# Nanobody design review: a Paenibacillus DUF551 protein

The target is a DUF551 domain-containing protein from Paenibacillus.

Target sequence: MNWVNIRDIYPDRWVLVEALAAHSNNHIRTIEEMSIVSEYDNPKNAWASYKKLHLSEPTRELYVFYTGNEFIEVIEQPFTGIRGLQ

Starting nanobody, numbered sequentially rather than by an antibody scheme: DVQLVESGGGLVQPGGSLRLSCAASGFTFDIVTMGWFRQAPGKEREFIGAIIIELGQLFYAVSVKGRFTISRDNSKNTLYLQMNSLRPEDTAVYYCAADLELGGVRPDEYDYWGQGTLVTVSS

Backbone model:
């Protein structure tokens, strides 16, 4: 699913997603395709689920997004390496 | 126990730019979210934008529509807000906020606050 589709299905929600297709250019990570792992009405529950999955499955490229935002922006941290390559 | 100190506020003309800084100290390695809010006189605190530090994810309020940019200096735990194309309605006290969990768009989702820095946009 792309971001437009997710926002249509889960309006005003916090979503835990896995990137299925993504690429990086000039420290910007573009996520072209993602799957929904879970959805929440508040950020604290989304974050708790992210932490649990990240600890148990650290190779999954997971993100927490708010579907109230029309656009998502992921900046790779140039000083600490690329998030999600592990 | 996190302390936040904002700086860089001042008087600026419409169309001008300012860069705000927020220096974090204390248990800064435990910070998950840092963000910016503003409060105009007689209004509630309004979300501007935030970063989820470990994920590198930025999110912004619609009201700042590409005029404002959040960045950070990893070596100093400093959050920046670059404000361009300033308008009189951007006049407010600007607050840095942080949380040890994911903070969202609501002020009550952030446990740590700076004292604020005043930005006045006037001709």
């Amino acid at each position: 699913m792309n971001w437009v589709n997710i926002r249509d299905i889960y309006p005003d929600r916090w979503v835990l997603v896995e990137a299925l297709a993504a690429h990086s250019n000039n420290h910007i990570r573009t996520i072209e395709e993602m799957s929904i792992v879970s959805e929440y009405d508040n950020p604290k529950n989304a974050w708790a689920s992210y932490k649990k999955l990240h600890l148990s499955e650290p190779t999954r490229e997971l993100y927490v997004f708010y579907t109230g935002n029309e656009f998502i922006e992921v900046i790779e941290q140039p000083f600490t390496g690329i998030r999600g390559l592990q | 126990d996190v302390q936040l100190v904002e700086s860089g506020g001042g008087l600026v003309q419409p169309g001008g730019s300012l860069r705000l800084s927020c220096a974090a100290s204390g248990f800064t390695f435990d910070i998950v979210t840092m963000g910016w809010f503003r409060q105009a006189p007689g209004k509630e605190r309004e979300f501007i934008g935030a970063i989820i530090i470990e994920l590198g994810q930025l999110f912004y309020a619609v009201s700042v529509k590409g005029r404002f940019t959040i960045s950070r200096d990893n070596s100093k735990n400093t959050l920046y807000l670059q404000m361009n194309s300033l308008r009189p309605e951007d006049t407010a006290v600007y607050y840095c906020a942080a949380d040890l969990e994911l903070g969202g768009v609501r002020p009550d989702e952030y446990d740590y606050w700076g004292q604020g820095t005043l930005v006045t946009v006037s001709s």

Every structure and binding outcome here comes from prediction, and none has been measured.

## Design 1: Q57→F and E101→W

Mutating the starting nanobody with Q57→F in CDR2 and E101→W in CDR3 sends computed binding sharply down. Originally, Q57 lies against target Y63 and F65 and hydrogen-bonds to the backbone of target V64, while E101 rests on target W47. Phenylalanine cannot make that hydrogen bond, and tryptophan adds considerable bulk. The variant has no reliable placement on the target, and either mutation could be responsible.

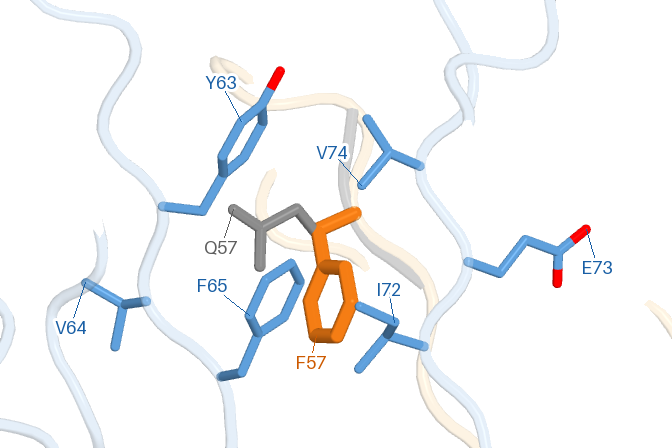
Q57→F overlaid on the earlier pose near target Y63, V64 and F65, with the old side chain gray, the new one orange and target residues blue. Throughout, dashed lines are the polar contacts of just the one model drawn; the text follows the consensus of the predictions, so the two can differ.

## Design 2: V32→Y

With V32→Y in CDR1, predicted affinity decreases steeply from that of the current lead, still the starting nanobody. V32 sits against W47 on a target helix, whereas the tyrosine variant finds no dependable binding mode. The space beside the tryptophan may be too tight for a phenol ring.

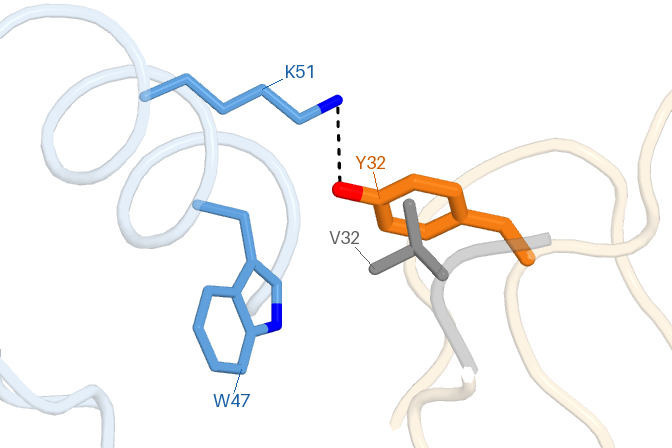
V32→Y beside target W47 and K51.

## Design 3: E54→R and L102→I

Combining E54→R in CDR2 with L102→I in CDR3 gives a design far inferior by the score. Binder E54 only grazes target H54 and R83. L102 nestles among target W14, P43, W47 and V64, and its backbone hydrogen-bonds to target K44. The new complex is too uncertain to read, but isoleucine's earlier branch may fit this hydrophobic pocket poorly, or arginine may be repelled by target R83.

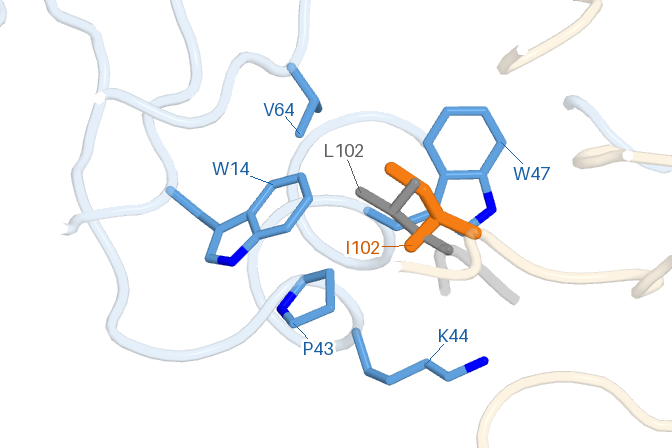
L102→I among target W14, P43, K44, W47 and V64.

## Design 4: Q57→F

Q57→F on its own makes computed binding go down heavily. Glutamine's contacts along the target strand from Y63 to F65 give way to an unresolved interface. This mutation is therefore enough to produce a loss like that of design 1, although the effect of E101→W remains unknown. A rigid ring may be too large to lie along this strand.

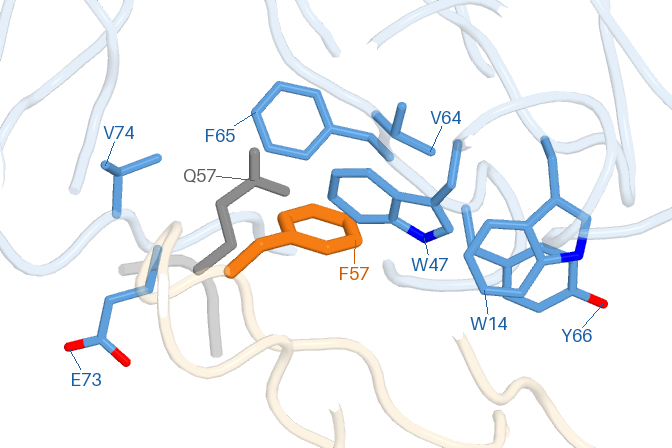
Q57→F with target V64, F65, Y66, E73 and V74.

## Design 5: L58→G

The CDR2 mutation L58→G greatly decreases predicted affinity. In the current lead, L58 forms a backbone-to-backbone hydrogen bond with target E73 and lays its side chain on target I75. The glycine variant has no convincing docked position. Glycine could still make the bond in principle, so the likelier costs are lost hydrophobic packing and a more flexible backbone.

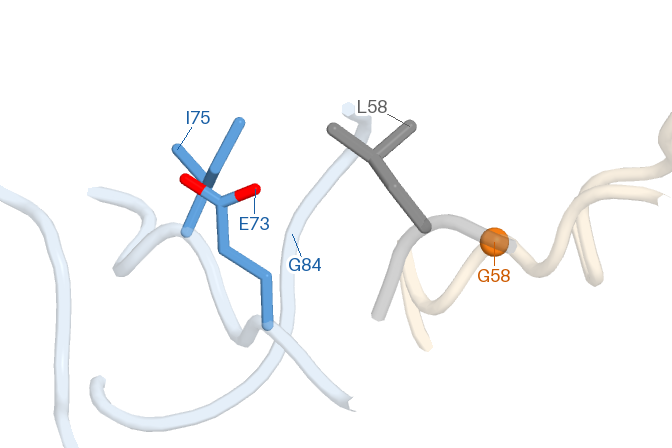
L58→G near target E73 and I75.

## Design 6: I53→M and L102→F

A design carrying I53→M in CDR2 and L102→F is markedly inferior by the score. I53 merely brushes target Q77, while L102 occupies the pocket lined by target W14 and W47. Neither replacement can be placed with confidence. An overfilled pocket is a plausible explanation, though methionine's share cannot be separated out.

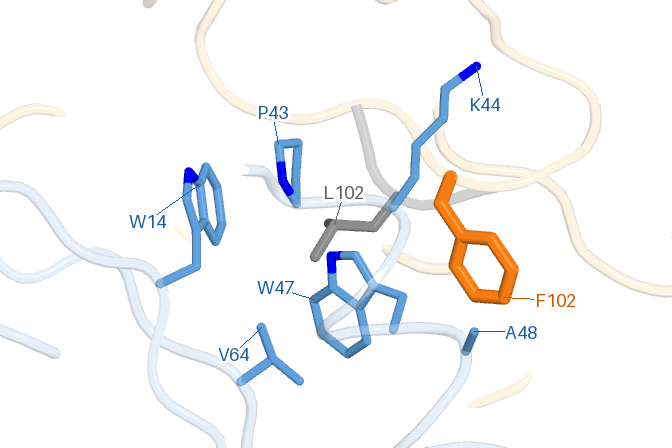
L102→F among target W14, P43, W47 and V64.

## Design 7: I53→Y and L102→Q

When I53→Y accompanies L102→Q, computed binding goes far down. Glutamine puts a polar amide where leucine meets nonpolar surfaces of target W14, P43, W47 and V64, and burying an amide without hydrogen-bond partners is usually costly. Tyrosine also enlarges a marginal contact near target Q77. With no trustworthy model of the complex, both remain possible causes.

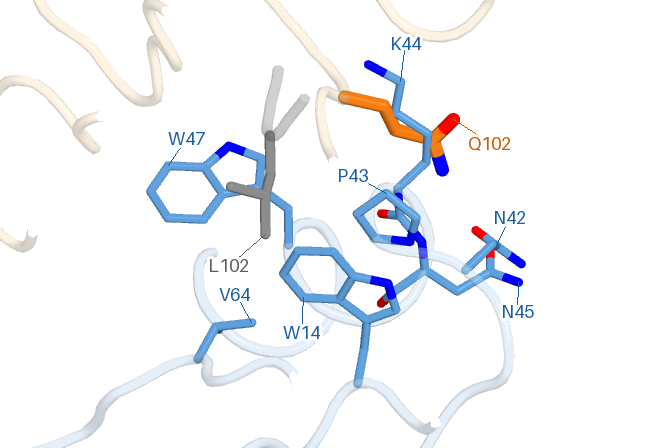
L102→Q superimposed on the earlier pose, with target W14, P43, K44, W47 and V64.

## Design 8: V32→L and E109→Y

V32→L in CDR1 and E109→Y in CDR3 together bring a large decrease in predicted affinity. Before mutation, V32 touches target W47, and E109 leans on target P43 while its backbone hydrogen-bonds to target K44. Afterward, the nanobody's position is uncertain. Both replacements are larger, so either might crowd this target helix.

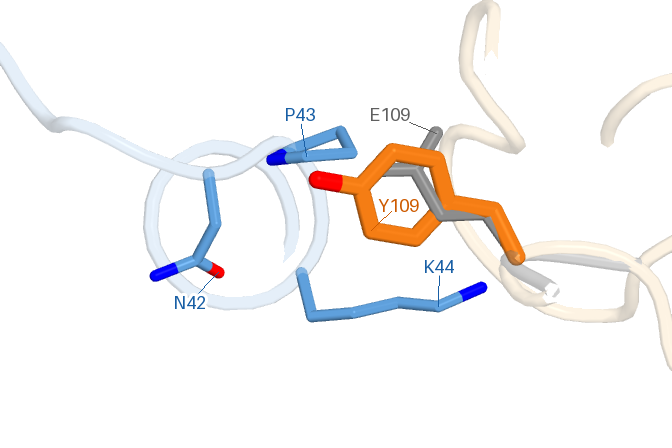
E109→Y laid over the earlier pose beside target N42, P43 and K44.

## Design 9: V32→W and L55→V

Pairing V32→W with L55→V in CDR2 is far inferior to the current lead by the score. Both original residues touch target W47, and L55 also reaches target Y50 and R83. The variant yields no dependable contacts. Valine may lack leucine's reach, and tryptophan may crowd position 32. Every enlargement of V32 so far accompanies a loss, although only tyrosine is tested alone.

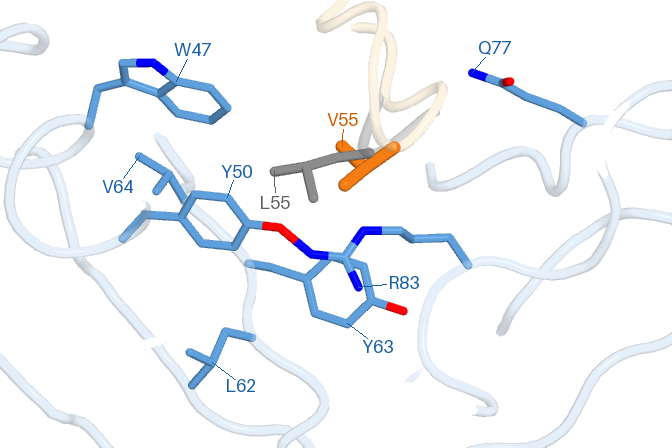
L55→V overlaid on the earlier pose near target W47, Y50, Y63 and R83.

## Design 10: I31→L

After I31→L in CDR1, computed binding goes down sharply. I31 has no consistent contact with the target, yet the leucine variant lacks a well-defined binding mode. The contacts do not explain this result, though an effect on loop shape is possible.

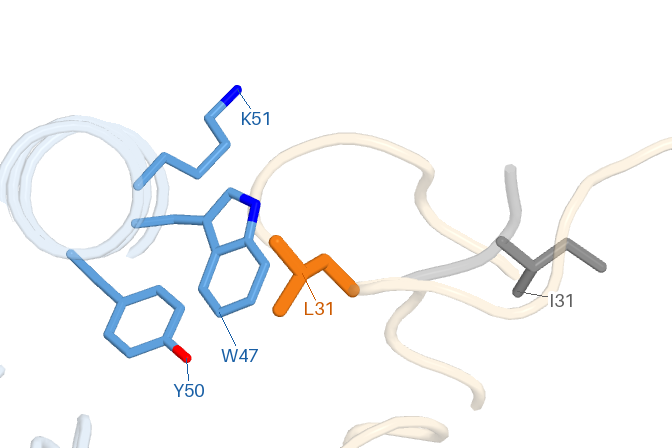
I31→L superimposed on the earlier pose, with target W47, Y50 and K51.

## Design 11: G56→F

Introducing G56→F in CDR2 decreases predicted affinity by a wide margin. G56 hydrogen-bonds to target I75, backbone to backbone, and the variant cannot be positioned reliably. Having no side chain, glycine allows close approach and unusual backbone angles, either of which phenylalanine might prevent.

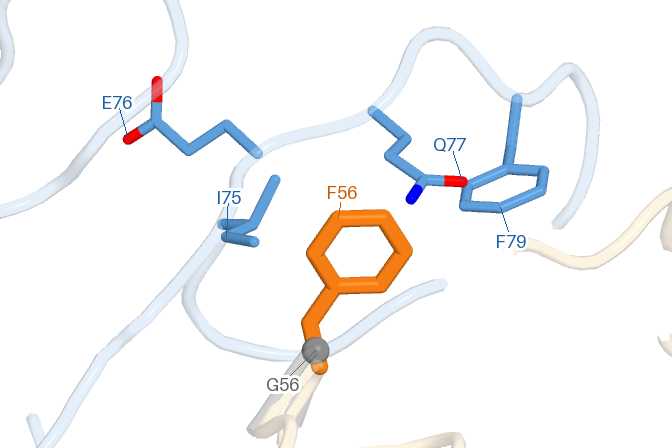
G56→F near target I75, E76, Q77 and F79.

## Design 12: E54→D

The E54→D design is greatly inferior by the score, leaving the starting nanobody as the current lead. Glutamate makes only glancing contact with target H54 and R83, and aspartate keeps its charge on a shorter side chain. Even so, no credible complex emerges, a loss these faint contacts do not account for.

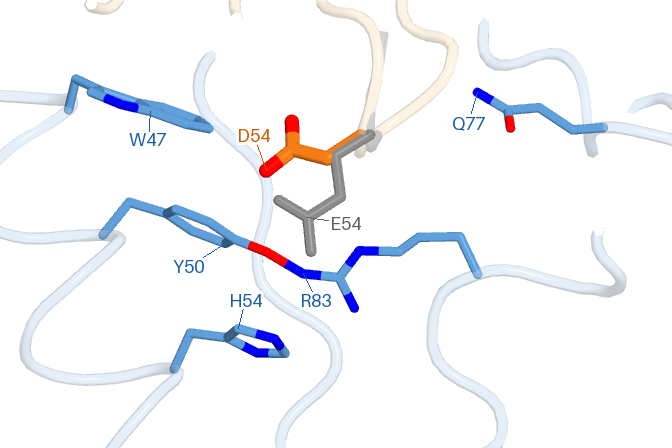
E54→D laid over the earlier pose near target Y50, H54 and R83.

## Design 13: T33→V and Q57→T

With T33→V in CDR1 and Q57→T in CDR2, predicted affinity increases greatly, and both mutations pass into the current lead. Binder position 33 has no persistent target contact before or after. T57 still rests on target F65 but gives up glutamine's contact with target Y63 and its hydrogen bond to target V64. Elsewhere, binder I52 gains packing against V64, while binder L102 and E109 lose their backbone hydrogen bonds to target K44.

Those hydrogen bonds thus appear dispensable. Threonine is compact and favors an extended backbone, which may help CDR2 settle against the target strands. Valine at 33 may instead help from within the nanobody. Neither mutation is tested alone, so the gain belongs to the pair.

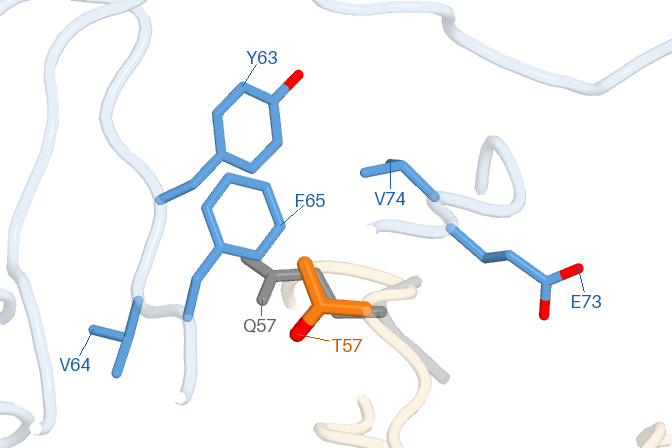
Q57→T beside target Y63, V64, F65, E73 and V74.

## Design 14: T57→N

Applying T57→N to the new lead sends computed binding steeply down. N57 keeps the contact with target F65 and restores a hydrogen bond to the backbone of target V64. Binder E54 gains contact with target Y50, and binder framework residue K65 with target F71, while binder L55 loses contact with V64.

Extra contacts do not guarantee a better prediction. With V33 held constant, the comparison shows that the side chain at 57 matters, and suggests that threonine's shape and the surrounding nonpolar packing outweigh the hydrogen bond.

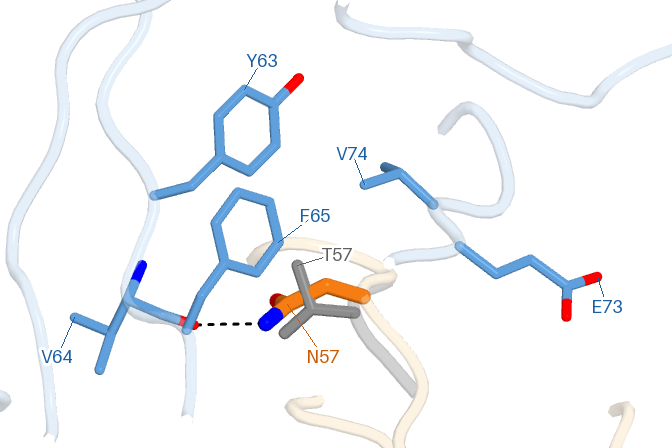
T57→N with target Y63, V64, F65, E73 and V74.

## Design 15: V105→L

V105→L in CDR3 is superior by the score and joins V33 and T57 in the current lead. Valine and leucine both lie against target Y66, so the gain involves no new partner. Leucine's longer reach may let it cover the aromatic ring more fully.

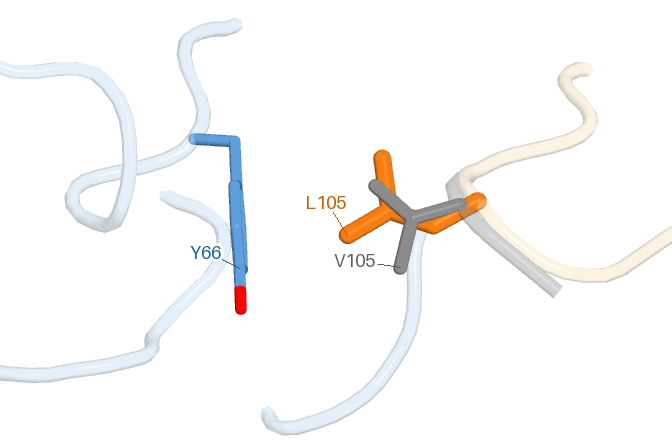
V105→L beside target Y66.

## Design 16: T57→N and E101→D

Adding T57→N and E101→D to the current lead strongly decreases predicted affinity. In that lead, T57 rests on target F65 and E101 forms a salt bridge with target K51, whereas the variant's interface is unresolved. Aspartate may be too short for the bridge, but T57→N alone already causes a large loss in design 14, so E101→D cannot be judged separately.

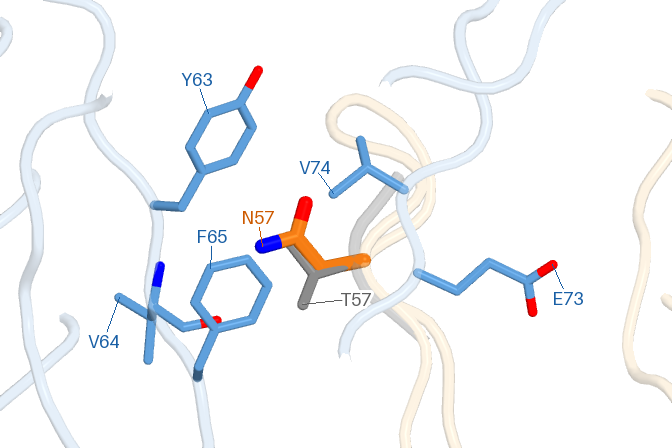
T57→N overlaid on the earlier pose near target Y63, V64 and F65.

## Design 17: E54→R and E101→S

E54→R together with E101→S makes computed binding go far down, and the current lead stands. Binder E54 skims target W47, Y50, H54, I82 and R83, while E101 pairs with target K51. The variant has no reliable pose. Removing two negative charges and adding a positive one probably suits the surface around K51 and R83 poorly, but neither mutation is isolated.

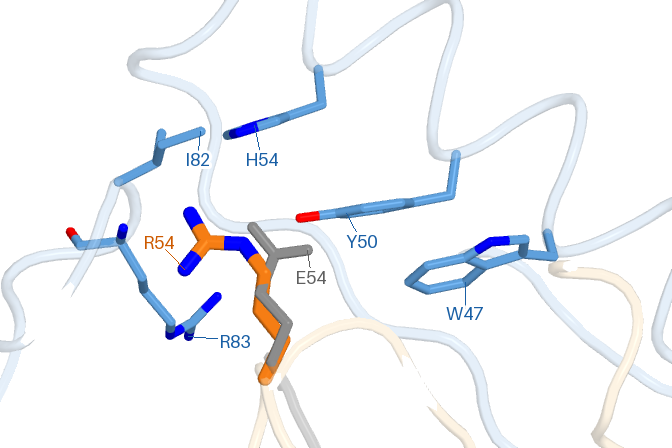
E54→R superimposed on the earlier pose among target W47, Y50, H54, I82 and R83.

## The best design and what the target favors

Design 15 is the best overall. It carries T33→V, Q57→T and V105→L, has a confidently modelled interface, and is far superior to the starting nanobody by the score.

Its sequence: DVQLVESGGGLVQPGGSLRLSCAASGFTFDIVVMGWFRQAPGKEREFIGAIIIELGTLFYAVSVKGRFTISRDNSKNTLYLQMNSLRPEDTAVYYCAADLELGGLRPDEYDYWGQGTLVTVSS

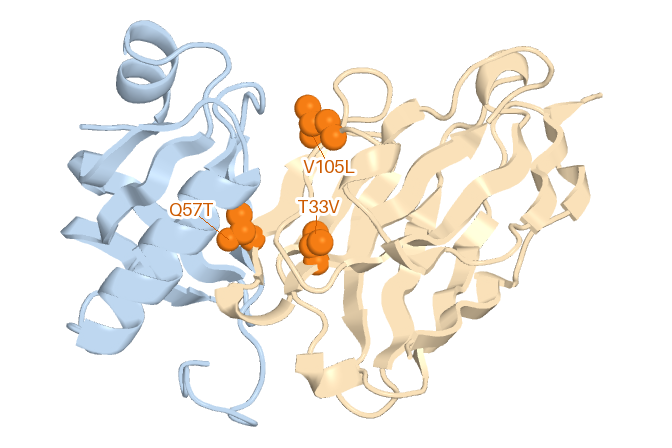
The whole final complex, with the target pale blue, the binder pale orange and the side chains from T33→V, Q57→T and V105→L as orange spheres.

The predictions favor aliphatic side chains of moderate size around target W47, supplied by binder V32, I52, L55 and L102. L102 also touches target W14, P43 and V64. It is best kept as leucine, although each replacement is tested alongside another mutation. Against target Y66, leucine is preferred to valine at binder position 105.

Along the target strands, the models favor a close-fitting CDR2, with G56 and L58 making backbone hydrogen bonds to target I75 and E73, respectively. Position 57 does best as a compact threonine against target F65, in a binder that also carries V33. Binder F59 provides an aromatic surface for target W14, F65, Y66 and N69, though no alternative is tested.

Around this core, the favored design keeps an acidic E101 opposite target K51. Its framework also takes part through positions that remain unexplored: K65 lies on target F71, and R72 and N74 hydrogen-bond to target Q77.

The predictions argue against aromatic bulk at binder positions 32, 56 and 57, asparagine at 57 and glycine at 58. They also favor leaving I31 and E54 alone, since even conservative mutations there sharply decrease predicted affinity despite little or no contact with the target.